Researcher: A tyrosine on one helix of our target, the nitroimidazole reductase NimA from Chitinophaga, is surrounded by side chains from a 63-residue helical minibinder.

The target sequence: MLGNLLPEQIEDILTRHVTGRIGCTDGQQPYIVPVSYAYNGTYLVAHSKPGLKIDIMRKNAAVCFEVDEIDDLVNWRSVLVRGRYQEVTDPREKYYLMKFLVGHLQQYHASELAVLNEMSKGLDIQGEAPPIIRPIVFKITVIEKTGRYEKGMTGHGMAES

The starting binder: NEEIDKAIVPYLRFMAQVLLDIDNPEEKKDLAEDIEKLVRKFVKNKKLRRKALKYIRYLENSQ

The two are predicted to dock like this:
Amino acid sequence: MLGNLLPEQIEDILTRHVTGRIGCTDGQQPYIVPVSYAYNGTYLVAHSKPGLKIDIMRKNAAVCFEVDEIDDLVNWRSVLVRGRYQEVTDPREKYYLMKFLVGHLQQYHASELAVLNEMSKGLDIQGEAPPIIRPIVFKITVIEKTGRYEKGMTGHGMAES
Amino acid sequence: NEEIDKAIVPYLRFMAQVLLDIDNPEEKKDLAEDIEKLVRKFVKNKKLRRKALKYIRYLENSQ
């Protein structure tokens, strides 16, 4: 059976996950990357190092975001968010949003340890002066949320032989 | 949980870099204290905790 997720199912999936995918474009090339995030019921929060996705989103704030749960080929659910990139510039707000994000990641740490390591890669500071790579914190403001699902027969349907 | 401590410490140090953008000395001190509270709350391994606290103090005392 194929169908649309109910609004409360969409909210539940967005809230329970800490990794999704951002899609962005400069108008020529699509760019899709994984991102660690937290959803607060209103918008998505994420952080990033400087890089290509940030450059793209600063030029074109129209973005999409996707998160899913895939059990097998016929049992899955997927949420798509259409939204806008909004960079946070106030250092105090950046801190409190990153604090919210780390609290969320800590809550779900069993599934997200590798993501934490990747987010922190290259930030380990040794020696007298740290590299100055300040965090970029951003919101994805939500324009539209949709969800799809499939529920089918499991077990032998895919692994028969 | 040492593996979680190893992952969260670099993130907390990354968060602490916002201190370099705070000009007001009292605000900088207040924020540094809040970050230190987070380190003590989340990081249980004593070695990793001490390294994180040392880094935060370094940032607080930087220009």

Modeller: That is target Y95. Every structure and binding effect here is a model's prediction, not an experimental finding. Each step makes swaps in the incumbent, the best binder so far.

Researcher: Take L31V+I35V+Y58D first. L31 and I35 rest against target Y95, and Y58 against target A129 and P130.

Modeller: It ranks far worse, with no reliable placement. Shorter side chains may leave Y95 poorly covered, but no swap can be singled out.

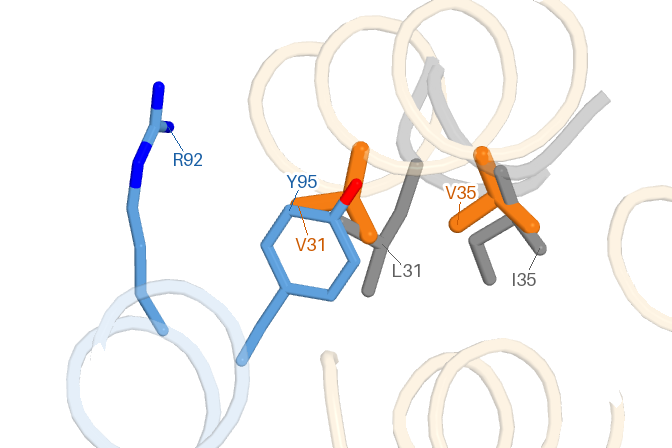
L31V and I35V near target R92 and Y95, with old side chains gray, new ones orange and target residues blue. Here and below, any dashes link polar atoms that lie close in one sampled model; the text counts only contacts that most of the models share.

Researcher: What about R13Q? R13 leans on target I125.

Modeller: It is predicted to be tolerated, without displacing the incumbent. Glutamine only grazes I125, while binder Q17 gains target I133, so arginine seems dispensable here.

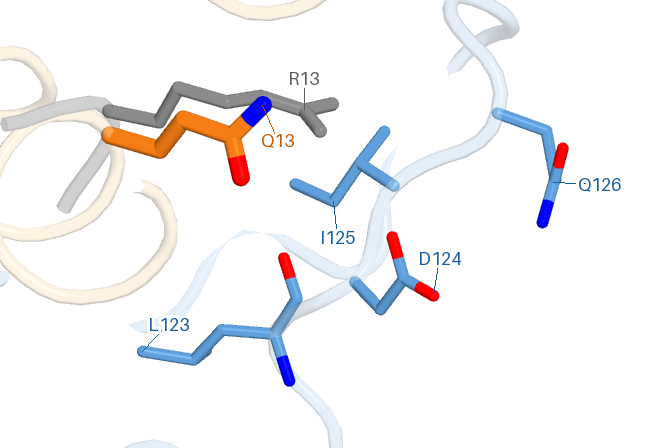
R13Q near target L123, D124, I125 and Q126.

Researcher: And Y55F, where the tyrosine touches target I125 and P130?

Modeller: That comes out behind in the prediction. Phenylalanine keeps no lasting contact, so a polar group may help position the ring beside this loop.

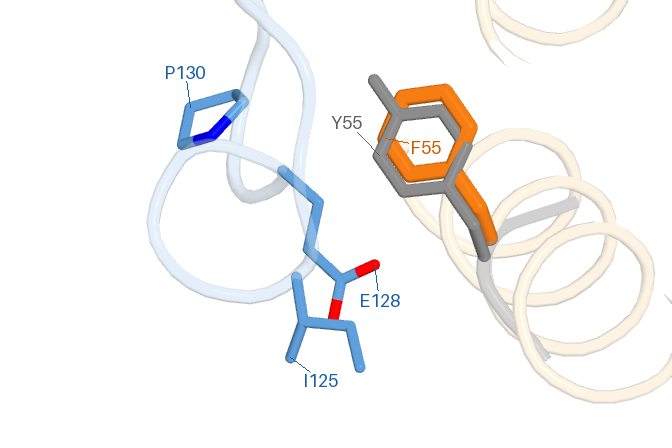
Y55F near target I125, E128 and P130.

Researcher: V18 sits against target K94 and Y95. How does V18T fare?

Modeller: It is predicted to be advantageous and becomes the incumbent. Threonine keeps both neighbours, and its hydroxyl may suit the lysine's polar surroundings. Contacts also rearrange along the first helix, with binder I4 reaching target Y108 and binder I8 trading target V102 for L105, so the cause is uncertain.

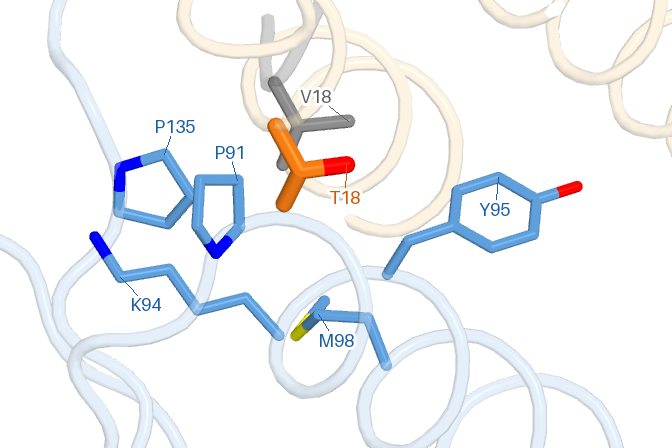
V18T near target K94, Y95 and M98.

Researcher: Y58 now has no stable partner on the target. What does Y58K do?

Modeller: It ranks about level, and the incumbent stays. Lysine finds no partner either, suggesting this position contributes little.

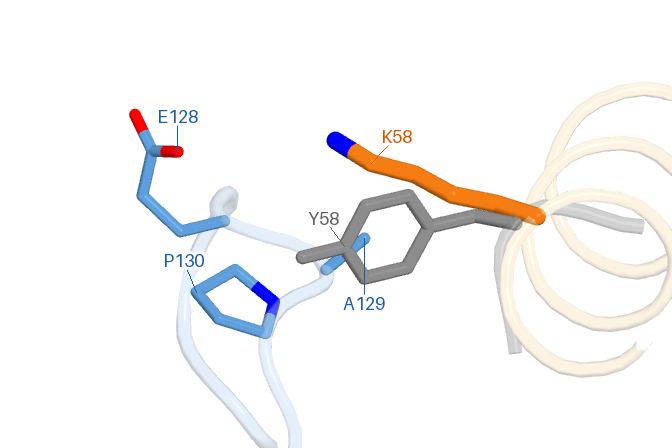
Y58K near target E128, A129 and P130.

Researcher: F14L changes a ring touching target H47, S48, K49, M98, L123 and P135.

Modeller: The swap is predicted to be tolerated, though not adopted. Leucine keeps only L123 and P135, so a smaller hydrophobic group apparently suffices.

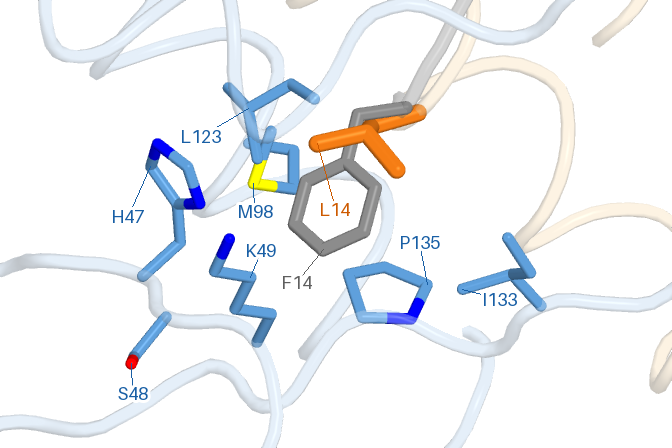
F14L near target H47, M98, L123 and P135.

Researcher: Consider M15Y+D34Y+L59S. M15 touches target Y95, M98 and K99, D34 hydrogen-bonds to Y95 and pairs with K99, and L59 meets target I132.

Modeller: Together they rank worse. The binder shifts, bringing Y15 against target H47, M98, L101 and V102. Y34 touches K99 but cannot form the salt bridge, and S59 loses I132. Any of these changes could be responsible.

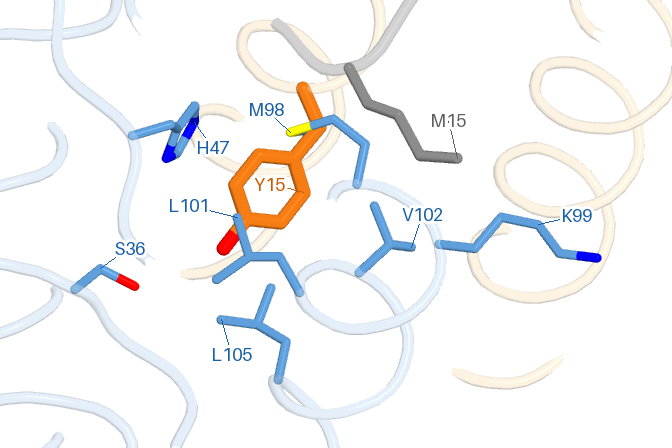
M15Y near target H47, M98, L101 and V102.

Researcher: A7 nestles against target L116 and N117. What happens with A7Q?

Modeller: It is predicted to weaken binding greatly. Glutamine meets target L113, A114 and N117, while binder I4 loses target Y108 and binder Y11 loses its hydrogen bond to target S36. The helices probably approach too closely for a long side chain.

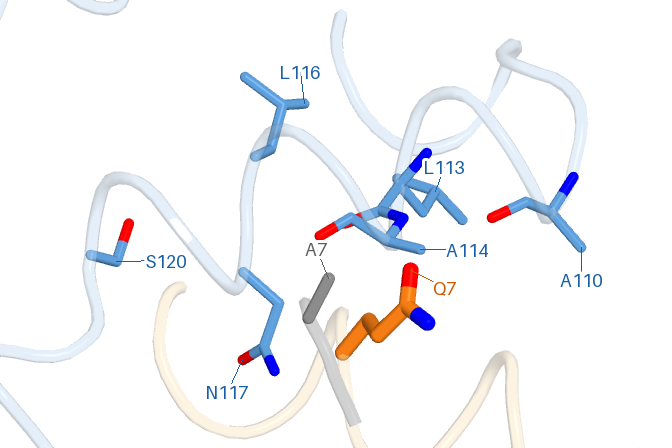
A7Q near target L113, A114, L116 and N117.

Researcher: What of L19N+E27W+L31I? Both leucines contact target Y95, and E27 forms a salt bridge with target R92.

Modeller: The combination is predicted to be severely damaging, leaving no dependable pose. Removing the charge pair or disturbing the hydrophobic cover of Y95 could each explain it.

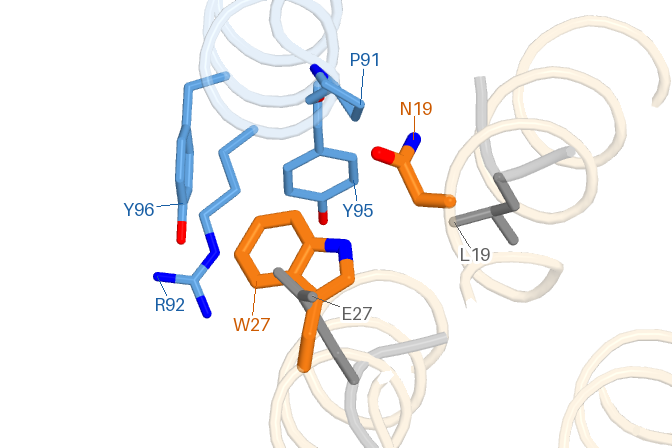
E27W and L19N near target R92 and Y95.

Researcher: E3 only brushes target L113 and N117. How about E3K?

Modeller: The prediction hardly moves, and the incumbent remains. Lysine brushes the same residues, so charge seems unimportant at this edge.

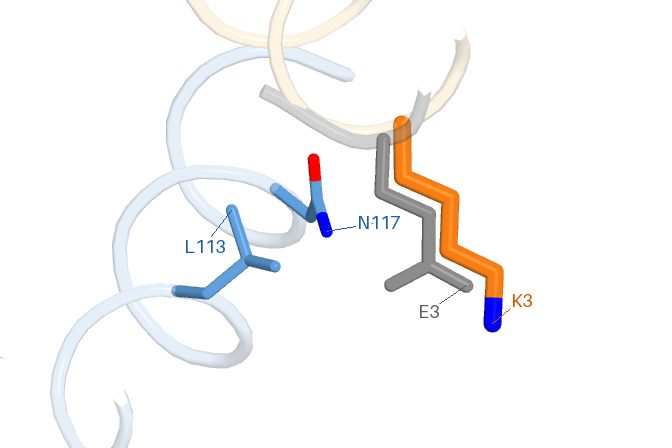
E3K near target L113 and N117.

Researcher: And D21N? D21 touches target P91 and makes a salt bridge with target R134.

Modeller: It comes out far behind in the prediction. Asparagine keeps P91 but loses the bridge, and some hydrophobic contacts elsewhere disappear. The two side chains are nearly the same size, which points to the negative charge as what matters.

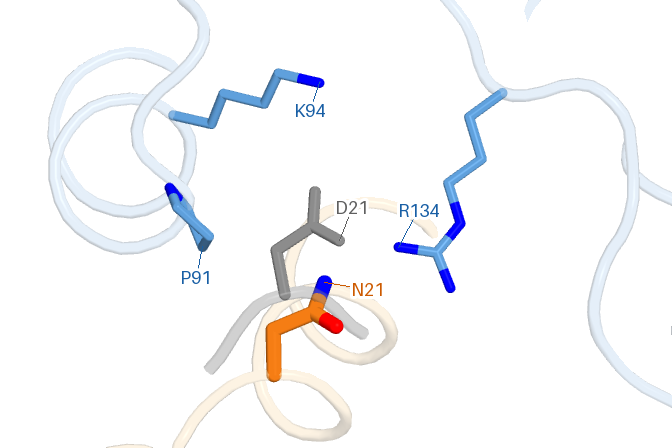
D21N near target P91, K94 and R134.

Researcher: Y58W enlarges a ring that has no lasting target contact.

Modeller: It ranks much the same and is not kept. Tryptophan reaches target I132, but that extra contact apparently adds little.

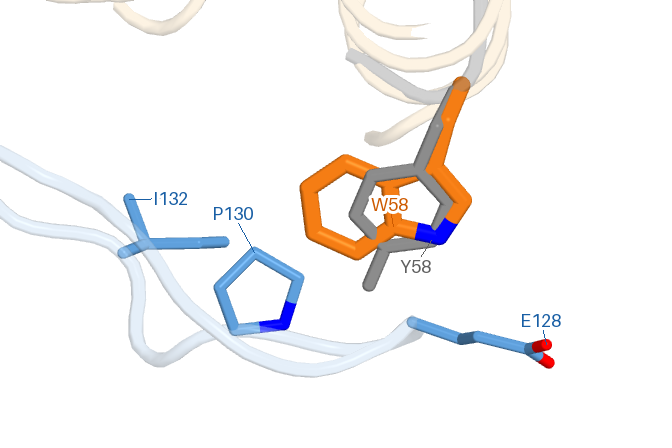
Y58W near target E128, P130 and I132.

Researcher: F42 lies against target V102, G103 and Q106. What does F42Y change?

Modeller: It is predicted to be neutral, leaving the incumbent in place. Tyrosine keeps those neighbours, and its hydroxyl seems to fit without helping.

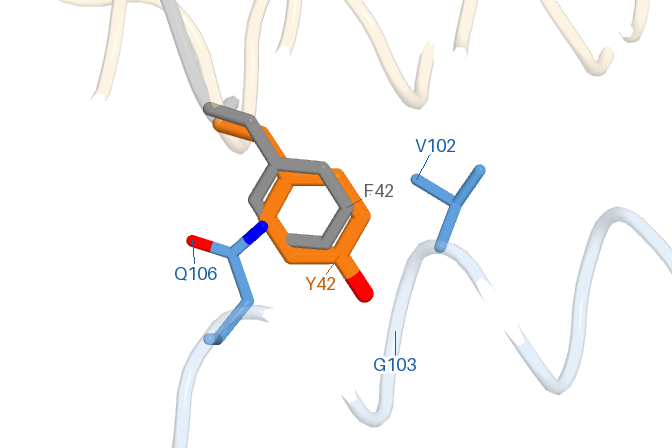
F42Y near target V102, G103 and Q106.

Researcher: Take Q17L+T18K+L19W. Q17 hydrogen-bonds to the backbone of target I133, T18 touches target K94 and Y95, and L19 also touches Y95.

Modeller: That ranks far worse, and no convincing complex emerges. Leucine cannot make that side-chain bond, lysine may repel K94, and tryptophan may crowd Y95, but the effects cannot be separated.

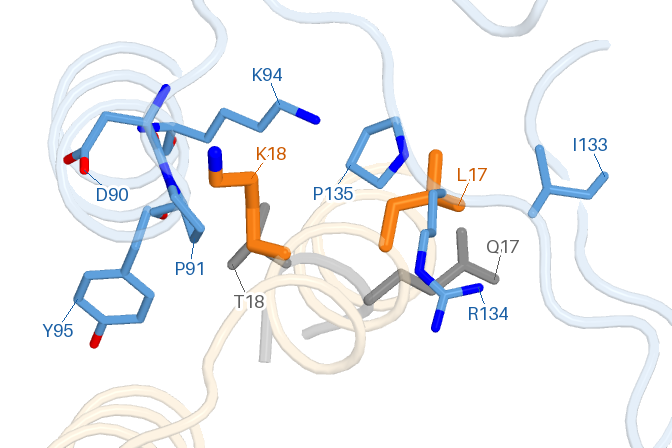
Q17L and T18K near target K94, Y95 and I133, with the variant laid onto the earlier design's pose.

Researcher: What about Y11I? Y11 hydrogen-bonds to target S36 and lies among target H47, L101, L105, S120 and L123.

Modeller: Binding is predicted to weaken sharply. The binder moves, and isoleucine settles against target H47, M98, L101 and V102 without the hydrogen bond. This pocket probably needs tyrosine's reach and polar tip.

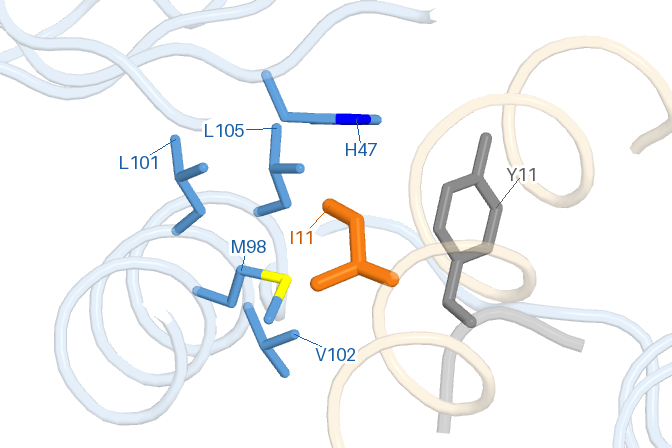
Y11I near target H47, M98, L101 and V102, with the old binder laid onto the new pose.

Researcher: In I8L+L38K+K54Q, I8 touches target L105, L38 touches target K99, and K54 has no regular partner.

Modeller: These are predicted to be very damaging, with no trustworthy placement. A positive charge beside K99 is a plausible cause, though it is not tested alone.

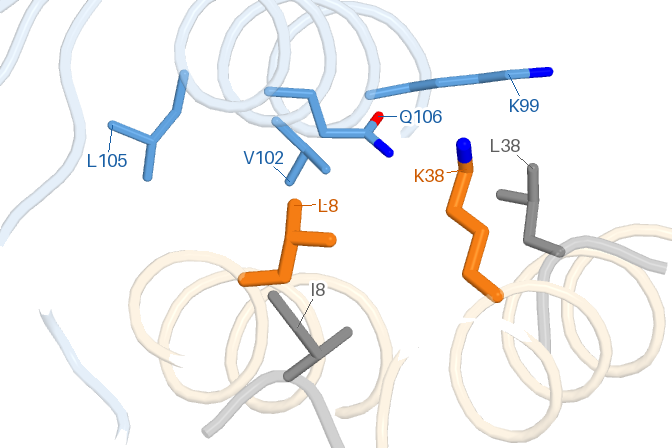
I8L and L38K near target K99, V102, L105 and Q106.

Researcher: How does P10K+F42H+Y55H fare? P10 touches target S120 and L123, F42 meets target V102, G103 and Q106, and Y55 grazes target P131.

Modeller: It comes out far ahead in the prediction and becomes the incumbent. In a shifted pose, K10 hydrogen-bonds to the backbone of target L123. H42 bonds to the backbone of target Y108 and touches target H109, A110 and L113, while H55 rests on target P130. Satisfying loop backbone groups may help, as may removing a helix proline, but the credit belongs to the set.

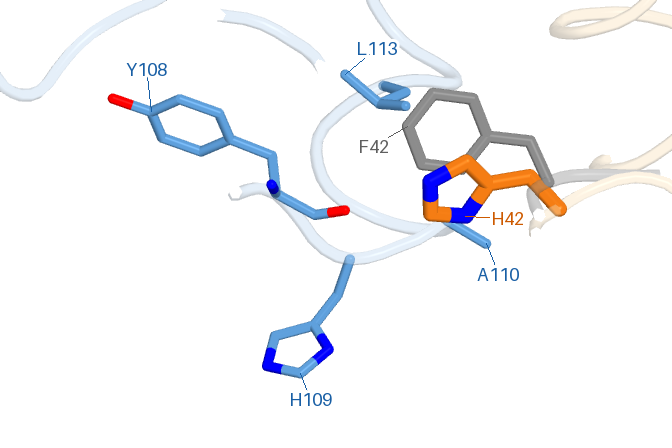
F42H near target Y108, H109, A110 and L113, with the old binder laid onto the new pose.

Researcher: And K6R+L20I+K41P? K6 has no stable contact, L20 touches target I132 and R134, and K41 hydrogen-bonds to the backbone of target Q106.

Modeller: It ranks far worse. The pose moves, R6 finds no partner, I20 keeps only I132, and P41 loses the hydrogen bond. Proline may distort the second helix, although the other swaps could contribute.

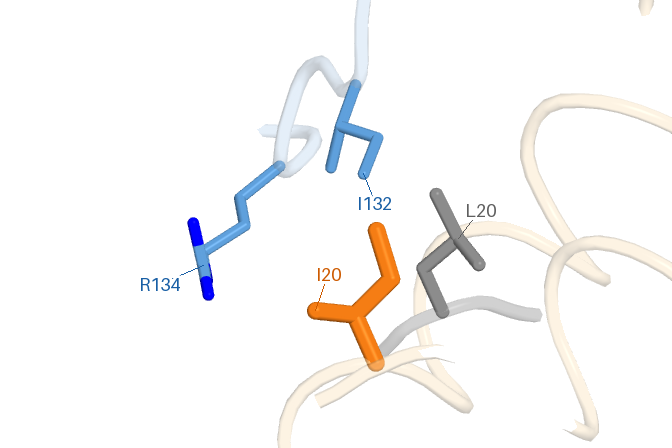
L20I near target I132 and R134.

Researcher: Which design is best overall?

Modeller: The one carrying V18T+P10K+F42H+Y55H, which ranks far better than the start and has a confidently predicted interface.

Its sequence: NEEIDKAIVKYLRFMAQTLLDIDNPEEKKDLAEDIEKLVRKHVKNKKLRRKALKHIRYLENSQ

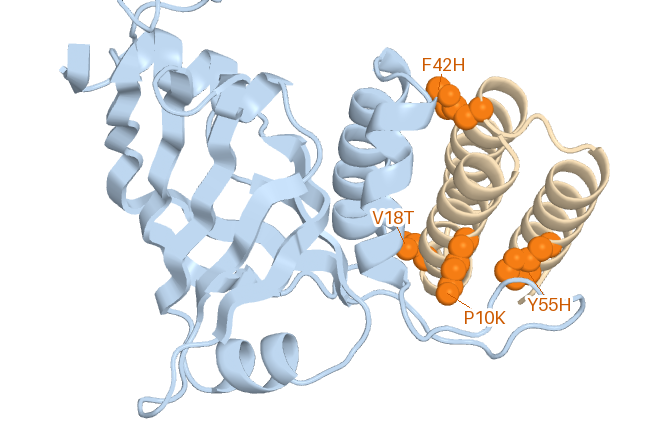
The whole final complex, with the target pale blue, the binder pale orange and side chains that differ from the start as orange spheres.

Researcher: So what does this target want from a binder?

Modeller: Single swaps show most clearly what the predictions favor: a small residue at binder position 7, tyrosine at 11 reaching target S36 and H47, an acid at 21 facing target R134, and threonine over valine at 18.

With less direct evidence, they favor hydrophobic residues at binder positions 15, 31, 35 and 38 along target Y95, M98 and V102, and acids at 27, 30 and 34 facing target R92 and K99. Lysine at 10 and histidines at 42 and 55 are favored together, engaging the target's loops. Positions 3, 13 and 58 accept the single swaps tried, and 14 accepts leucine.

The predictions argue against bulk at 7, losing the tyrosine at 11, neutralizing 21, and phenylalanine at 55. More tentatively, avoid lysines facing target K94 or K99 and proline within the second helix.